# Fitting a nanobody to meso-butanediol dehydrogenase

This site on meso-butanediol dehydrogenase from Pseudomonadota poses a mixed chemical problem: hydroxyls and loop backbone offer hydrogen bonds, while nearby helices present both hydrophobic and charged side chains. All structures and binding effects described here are computed predictions rather than laboratory measurements.

Target sequence: MGAGQPSGRLDVLVNNAGMMQEALAEDMTLADWERNIAVNLTTPFMLIKAALPHLRASTGAIVNIGSIEGLGSNPKHAAYCASKAGLHGLTRAIAIDHGAEGIRCNAVAPGWIDTDLNVDFIESMPDPQAFRRAIGRIHPVGRTGRPEEVASLVAWLASPEAGFVTGQVWTIDGGRMAKLSLP

Starting nanobody: DVQLVESGGGLVQPGGSLRLSCAASGFTSNIIIMGWFRQAPGKEREFIGAIEVLDGRTYYAVSEKGRFTISRDNSKNTLYLQMNSLRPEDTAVYYCAAYTLAGFDIHGRIYEYWGQGTLVTVSS

Folding the sequences together gives this model.
């Protein structure tokens, strides 16, 4: 998915697959649970496993797209939160096991990001600007994030400028996880 | 997983007032906006106004400004629509809507929930 062409060299793997399903634990079937784990955690693991020989050859980097829901939670997100926390744990493990080989592994943990699907939904509403403001106010910076902002951090983490950066989970959430609410 | 039940509709004379309620139940903690819509016979569903759950800020369709007021009781998860100076043109089924966020990351989704509606008839 993030593998490079040509010449067969792979310098960077970006794991960006994910899915979200809401259910209380008592309402989620084992099959649903396993599908969430498979998409959000097992697939990144399998891609890392396949990529390691190539990343070793190139002294490359891995960036996993996690979530602030790998650090906190919202109602009905048990499988999602578990899978993203697992991906954050996998990030640390890969960094420790392969750092001596020159391979770095980091995760980003985004807050709300304006994807095409979400933007299209909001634009279909009678007052899209009010919707954007309401979602934006969840974040201390007062707005939602853009995909290119996440991509910029991913690119930096993958670059030689981040050569001493590995095993870390980088929040990019407009301050959401740093916020404490007062009455 | 959010259930919305409107109430308070009925027959009212022109110039009268009516207060509609919308009780939200189920998983309401993720609701960020609630709103009111209406649909007159043979017409498209029309936006009336909405309220932001966290701040209490309200906004209205331009045509309804001044006659209708939206409010919410946080302790009861109940949205209200106060309608004053009613006209025969206000005859419609009135619907409550709620919008939730699922997930915070690049895979987040917005979900939309609707009540079944309550009929308001304004007739001399």
């Amino acid at each position: 998915m993030g593998a490079g062409q040509p010449s067969g060299r792979l310098d960077v793997l970006v794991n960006n697959a994910g899915m979200m399903q809401e259910a209380l634990a008592e309402d989620m079937t084992l099959a649903d649970w396993e599908r969430n784990i498979a998409v959000n955690l097992t697939t990144p693991f399998m891609l890392i496993k396949a990529a390691l020989p190539h990343l070793r050859a190139s002294t490359g980097a891995i960036v996993n797209i996690g979530s602030i829901e790998g650090l906190g939670s919202n109602p009905k997100h048990a499988a999602y939160c578990a899978s993203k926390a697992g991906l954050h744990g996998l990030t640390r493990a890969i960094a420790i096991d392969h750092g001596a080989e020159g391979i770095r592994c980091n995760a980003v943990a985004p807050g709300w990001i304006d994807t095409d699907l979400n933007v299209d939904f909001i634009e279909s509403m009678p007052d899209p600007q009010a919707f954007r403001r309401a979602i934006g106010r969840i974040h201390p910076v007062g707005r939602t994030g853009r995909p290119e902002e996440v991509a910029s951090l991913v690119a930096w983490l993958a670059s030689p400028e981040a050569g001493f950066v590995t095993g870390q989970v980088w929040t990019i959430d407009g301050g959401r996880m740093a916020k404490l609410s007062l009455p | 997983d959010v259930q919305l039940v409107e109430s308070g509709g009925g027959l009212v004379q022109p110039g009268g007032s009516l207060r509609l309620s919308c009780a939200a139940s189920g998983f309401t903690s993720n609701i960020i906006i609630m709103g009111w819509f209406r649909q007159a016979p043979g017409k498209e569903r029309e936006f009336i106004g909405a309220i932001e759950v966290l701040d209490g800020r309200t906004y209205y369709a331009v045509s309804e400004k001044g006659r209708f007021t939206i409010s919410r009781d946080n302790s009861k998860n109940t949205l209200y629509l106060q309608m004053n100076s009613l006209r025969p043109e206000d005859t419609a089924v009135y619907y409550c809507a709620a919008y939730t966020l699922a997930g915070f990351d690049i895979h987040g989704r917005i979900y939309e929930y609707w009540g079944q509606g309550t009929l308001v008839t304004v007739s001399s």

Numbering is sequential along each chain and follows no antibody scheme.

## Candidate 1

Ser29Asp + Asp105Ser is predicted to be highly detrimental to binding relative to the starting design. In CDR3, Asp105 originally hydrogen-bonds to target Ser67 and Tyr80, while CDR1 Ser29 only grazes target Pro75. The variant cannot be placed reliably; the shorter serine may fail to reach those hydroxyls.

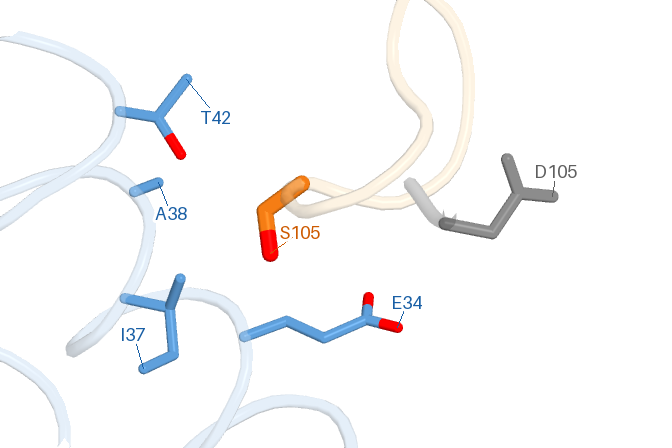
Asp105Ser near target Glu34, Ile37 and Thr42 (blue), with the old binder overlaid on the new pose, old side chain gray and new orange. Each close-up shows one of several predicted models, with close polar atoms joined by dashes; only those that persist from model to model count as bonds in the text.

## Candidate 2

In the modelled complex, Gly103Val + Arg109Ser binds far less favorably than the starting design. Gly103 lies close to target Met20, Glu69, His77 and Trp112, and Arg109 rests against target Leu117. No dependable arrangement emerges, possibly because branched valine crowds the space around glycine.

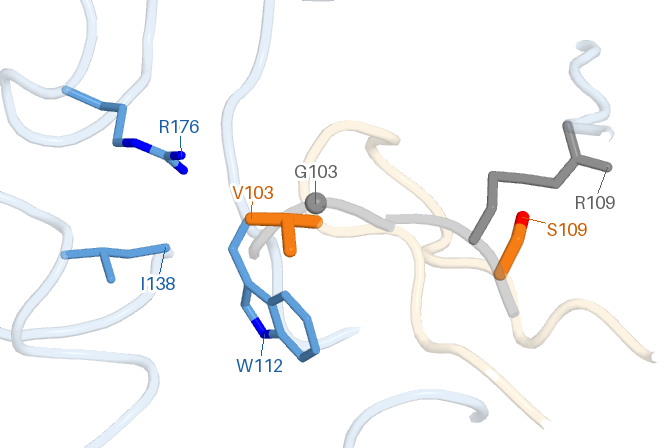
Gly103Val + Arg109Ser near target Trp112, Ile138 and Arg176, with the old binder overlaid on the new pose.

## Candidate 3

With Leu101Met + His107Asn + Ile110Ala, predicted affinity falls sharply. Beforehand, Leu101 and Ile110 share target Trp112, and His107 hydrogen-bonds to the backbone of target Gly18. Alanine would cover less hydrophobic surface, but the new geometry is uncertain.

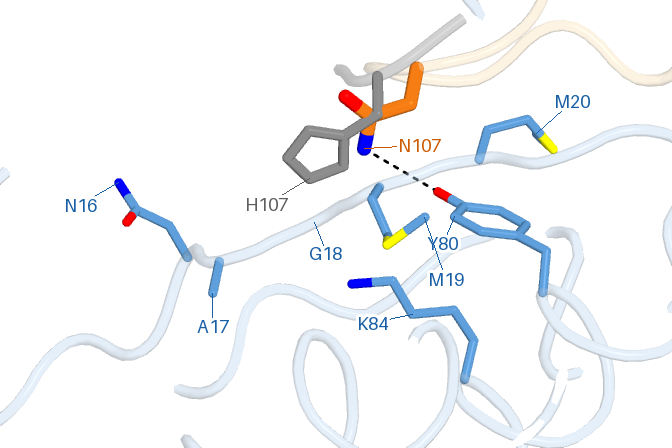
His107Asn beside target Gly18, Met19 and Tyr80.

## Candidate 4

The interface after Tyr111Arg + Glu112Gln is predicted to be much more stable. Tyr111 only brushes target Glu22, whereas arginine forms a salt bridge with it. Binder position 112 loses its charge and stays marginally in touch with target Phe121. Elsewhere, binder Asp1 loses its salt bridge to target Lys76. The new charge pair plausibly helps, although neither mutation is isolated. Both carry forward as the best design so far.

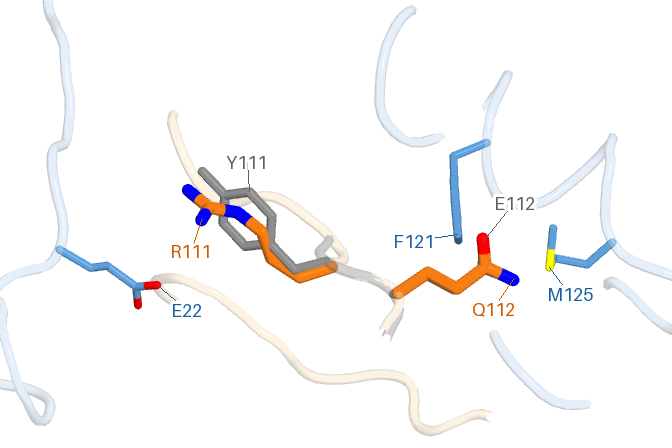
Tyr111Arg + Glu112Gln beside target Glu22, Phe121 and Met125.

## Candidate 5

Leu54Trp + Asp105Tyr + Arg109Val, placed in the best design so far, shifts predicted binding very unfavorably. Leu54 and Arg109 previously lean on target Arg137 and Leu117, respectively. No reliable complex results; tyrosine may be too bulky where Asp105 bonds to target Ser67 and Tyr80.

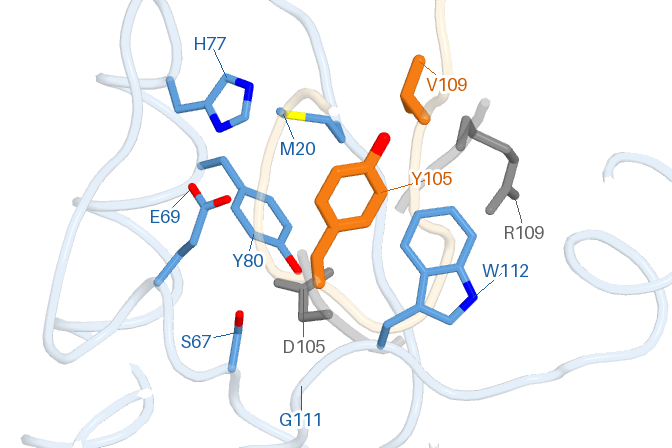
Asp105Tyr + Arg109Val near target Ser67, Tyr80 and Trp112.

## Candidate 6

Glu52Ala + Leu54Val + Gly103Met is expected to harm binding severely. Alanine cannot keep the salt bridge from CDR2 Glu52 to target Arg133, and methionine adds bulk near target Trp112. Either could matter, but the binder's placement is unresolved.

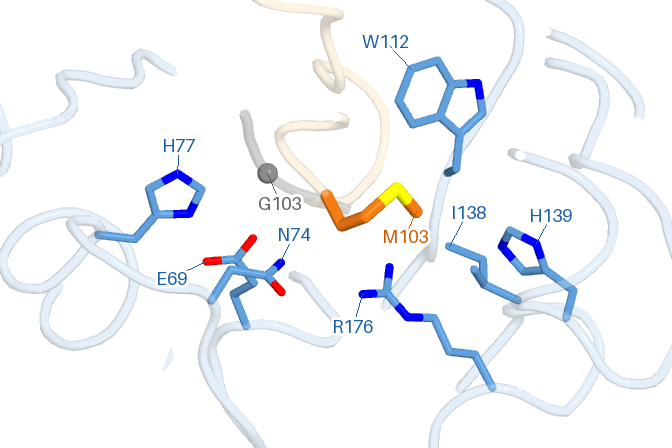
Gly103Met near target Glu69, His77 and Trp112.

## Candidate 7

The modelled Thr28Asn + Gly108Ala variant binds much less favorably than the best design so far. Before mutation, Thr28 touches target Pro75 and the Gly108 backbone hydrogen-bonds to target Asn118. An added methyl may disturb this stretch of CDR3, though no trustworthy structure confirms it.

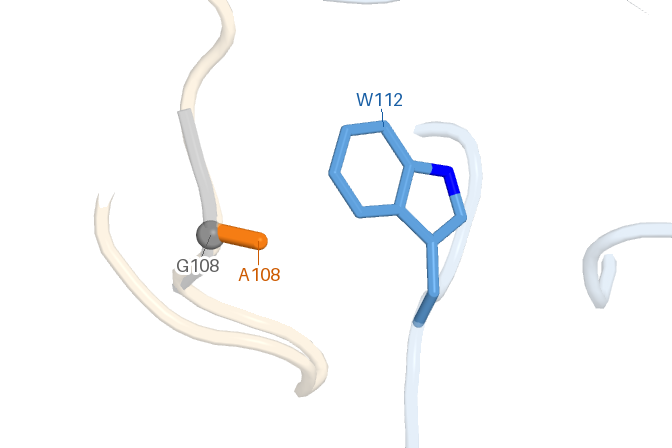
Gly108Ala beside target Trp112.

## Candidate 8

Where Ile33Ala + Phe104Gly is introduced, computed affinity drops steeply. Ile33 had covered target Ala130 and Phe131, and Phe104 had contacted target Asn74, Ile138 and Arg176. Both mutations remove hydrophobic bulk, and the poorly defined complex cannot separate their effects.

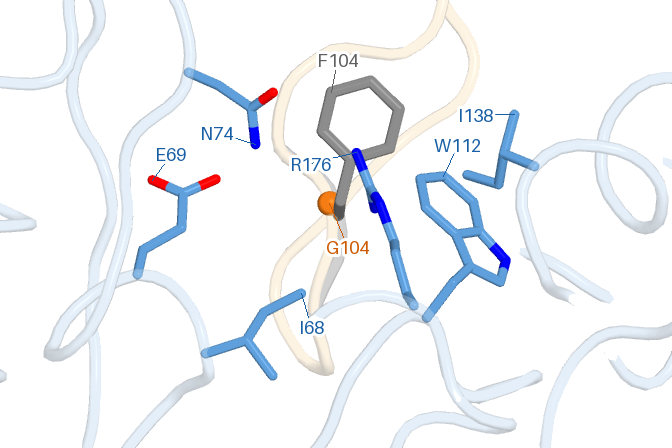
Phe104Gly near target Asn74, Ile138 and Arg176.

## Candidate 9

After Tyr99Phe + Phe104Leu, the predicted interface is about as stable as before. Phe99 retains contact with target Phe121, Met125 and Phe131, suggesting that the hydroxyl is dispensable. Leu104 gives up target Ile138 and Arg176 but keeps its backbone hydrogen bonds to target Glu69 and Trp112. The best design so far is unchanged.

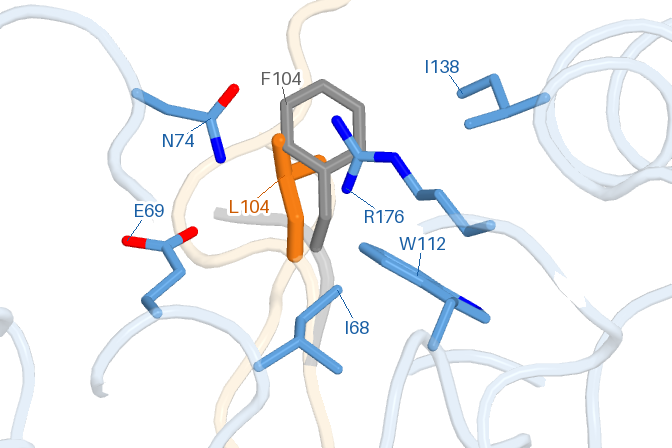
Phe104Leu among target Glu69, Asn74 and Trp112.

## Candidate 10

Adding Tyr99Val + Gly108Ala shifts computed binding strongly for the worse. Val99 reaches target Phe121 but no longer Met125 or Phe131, and Ala108 loses the backbone bond to target Asn118. Valine seems too short for this hydrophobic patch, although either loss could drive the result.

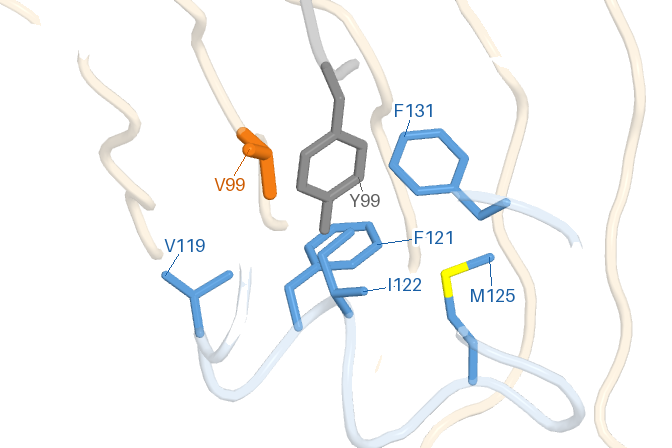
Tyr99Val facing target Phe121, Met125 and Phe131.

## Candidate 11

Tyr99Phe + Phe104Gly + Gln112Glu is predicted to benefit binding relative to the best design so far. Phe99 preserves the ring's contacts, and restored Glu112 sits more closely against target Phe121. Gly104 sheds side-chain packing but keeps its backbone bonds to target Glu69 and Trp112 and adds one to target Arg176.

Backbone bonding may therefore matter more than a ring at position 104, which casts suspicion on Ile33Ala in candidate 8. All three mutations carry forward, their separate contributions unknown.

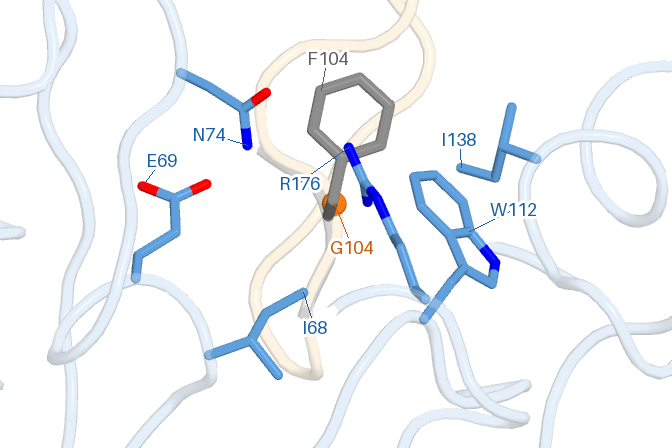
Phe104Gly among target Glu69, Trp112 and Arg176.

## Candidate 12

In the computed complex, Glu52Thr + Gly104Ser binds less favorably than the new best design so far. Thr52 loses salt bridges to target Arg133 and Arg137. Ser104 gains a hydrogen bond to target Asn74 but loses the backbone bond to target Arg176. The lost charge pairing may outweigh the new contacts.

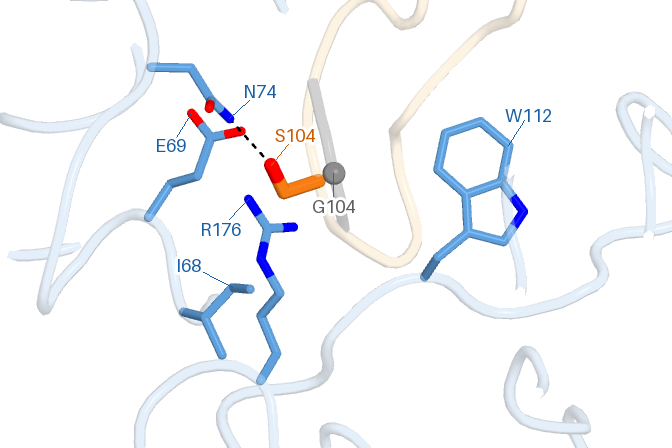
Gly104Ser beside target Ile68, Glu69 and Asn74.

## Candidate 13

With Leu101Phe + Ile106Met, predicted affinity declines. Phe101 keeps target Trp112 and Ile135 and adds target Ala134, while Met106 still lies against target Pro110 and Ile113 and bonds to the backbone of target Gly111. These largely preserved contacts do not explain the decline.

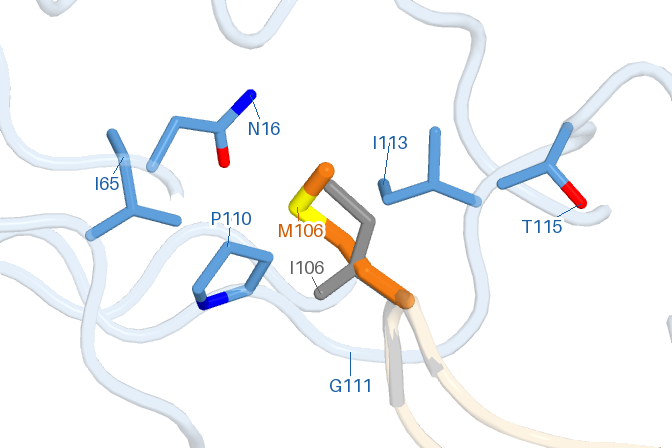
Ile106Met beside target Pro110, Gly111 and Ile113.

## Candidate 14

The modelled interface after His107Phe + Ile110Leu is far less stable. Phe107 gains contact with target Met19 and Met20 but cannot reproduce histidine's hydrogen bond to target Tyr80. Leu110 loses target Trp112 while retaining its other hydrophobic partners. Both polarity and side-chain branching may matter here.

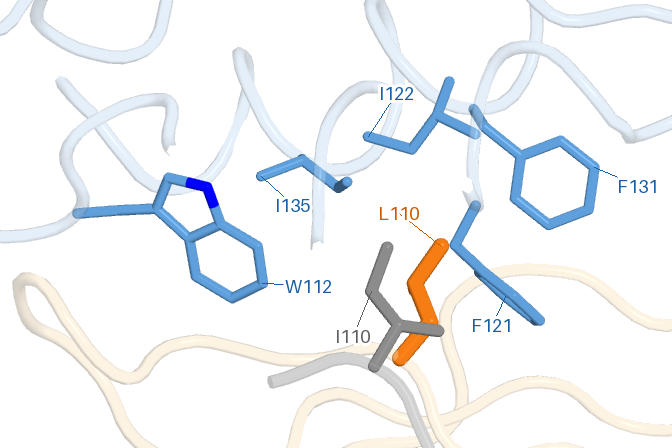
Ile110Leu among target Trp112, Phe121, Ile122 and Phe131.

## Candidate 15

Glu52Gln + Tyr59His + Gly104Ile, added to the best design so far, gives a large unfavorable shift in predicted binding. Neutral Gln52 loses both salt bridges, and His59 exchanges contact with target Ala130 for a hydrogen bond to target Asp127. Ile104 nestles against target Trp112 and Ile138 but loses the bond to target Arg176. Candidate 12 shares the bond losses at binder positions 52 and 104, so these remain confounded.

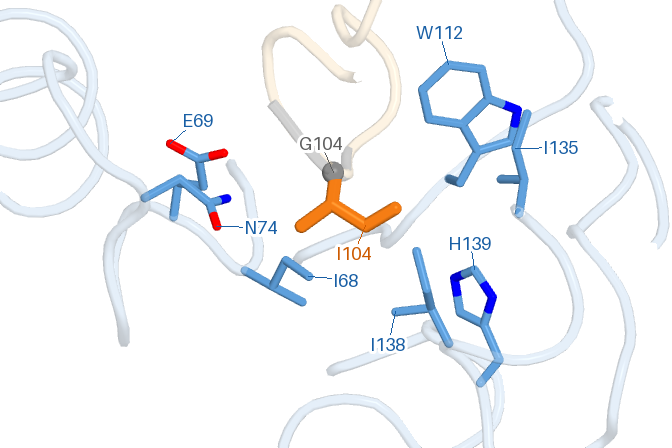
Gly104Ile among target Glu69, Trp112 and Ile138.

## Candidate 16

Arg109Pro + Glu112Gln is expected to be very detrimental to binding. Arg109 only skims the target, Glu112 contacts target Phe121, and the variant has no well-defined placement. Since glutamine is tolerated in candidate 4, proline is the likelier cause, perhaps by constraining the backbone beside binder Gly108.

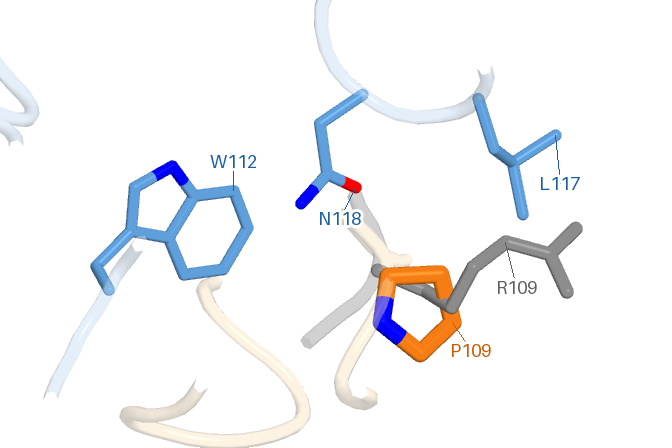
Arg109Pro near target Trp112, Leu117 and Asn118.

## Candidate 17

As modelled, Leu54Ser + Phe99Trp + Gly103Val binds far less favorably. Leu54 has little contact to lose, whereas Phe99 spans target Phe121, Met125 and Phe131. Tryptophan may overfill that patch, or valine may crowd the loop; as in candidate 2, no convincing complex forms.

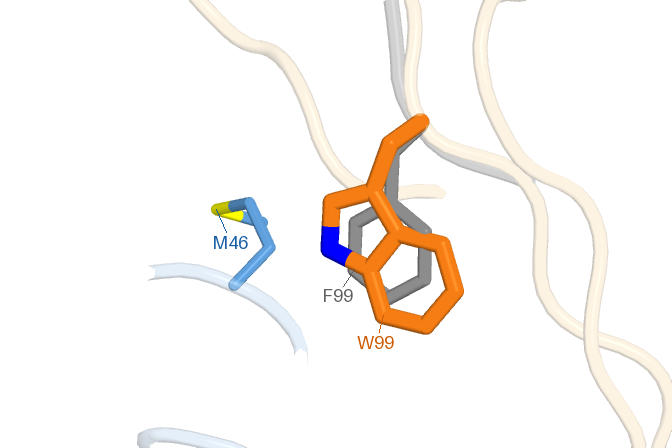
Phe99Trp near target Met46, with the old binder overlaid on the new pose.

## Candidate 18

Where Ile33Leu + Gly104Leu + His107Gly is made, predicted affinity plummets. Glycine removes the histidine that bonds to target Tyr80, and Leu33 reshapes a side chain facing target Phe131. The new placement is unreliable, but tolerance of Leu104 in candidate 9 points tentatively to the other two mutations.

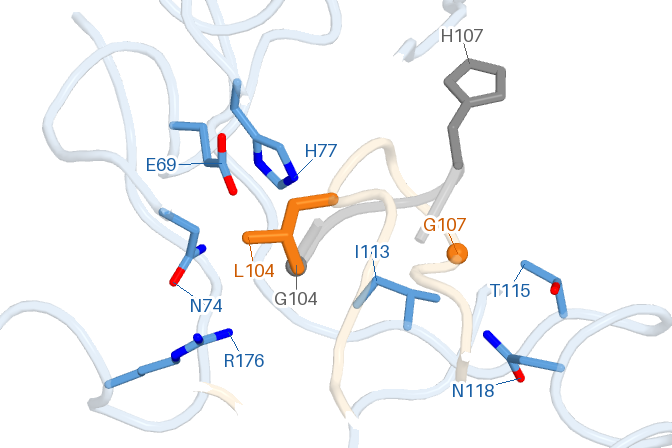
Gly104Leu + His107Gly near target Glu69, His77 and Asn118, with the old binder overlaid on the new pose.

## The best design overall

Candidate 11 ranks best, differing from the start by Tyr99Phe + Phe104Gly + Tyr111Arg. Its predicted binding is far better than the start's, and its interface is modelled with moderate confidence.

Final sequence: DVQLVESGGGLVQPGGSLRLSCAASGFTSNIIIMGWFRQAPGKEREFIGAIEVLDGRTYYAVSEKGRFTISRDNSKNTLYLQMNSLRPEDTAVYYCAAFTLAGGDIHGRIREYWGQGTLVTVSS

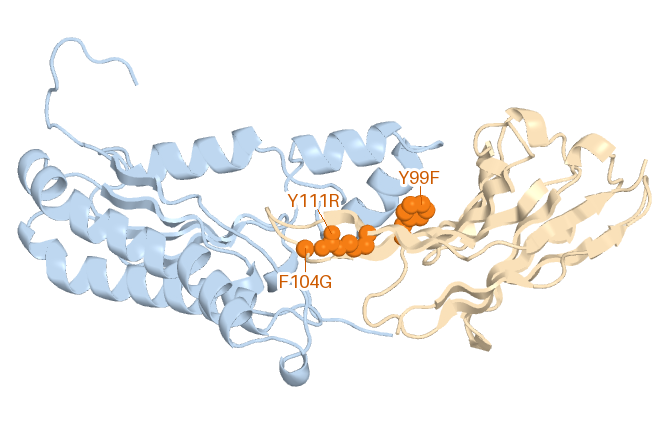
The final complex, with the target pale blue, the binder pale orange and side chains differing from the start as orange spheres.

## What this target wants from a binder

The predictions favor a CDR3 that combines hydrophobic packing with hydrogen bonds. Phenylalanine or tyrosine at 99, Leu101 and Ile110 cover the patch around target Trp112, Phe121 and Phe131, supported by binder Ile33, while Ile106 meets target Pro110 and Ile113. Polar Asp105 and His107 both bond to target Tyr80, and Gly104 and Gly108 bond through their backbones. Opposite charges complete the fit: binder Glu52 with target Arg133 and Arg137, and binder Arg111 with target Glu22.

The predictions disfavor variants that enlarge binder Gly103 or Gly108, neutralize Glu52, replace Asp105 or His107, trim the hydrophobic side chains at 33, 99 or 110 to alanine or valine, or place proline at 109. Because every candidate combines mutations, these individual preferences remain inferences.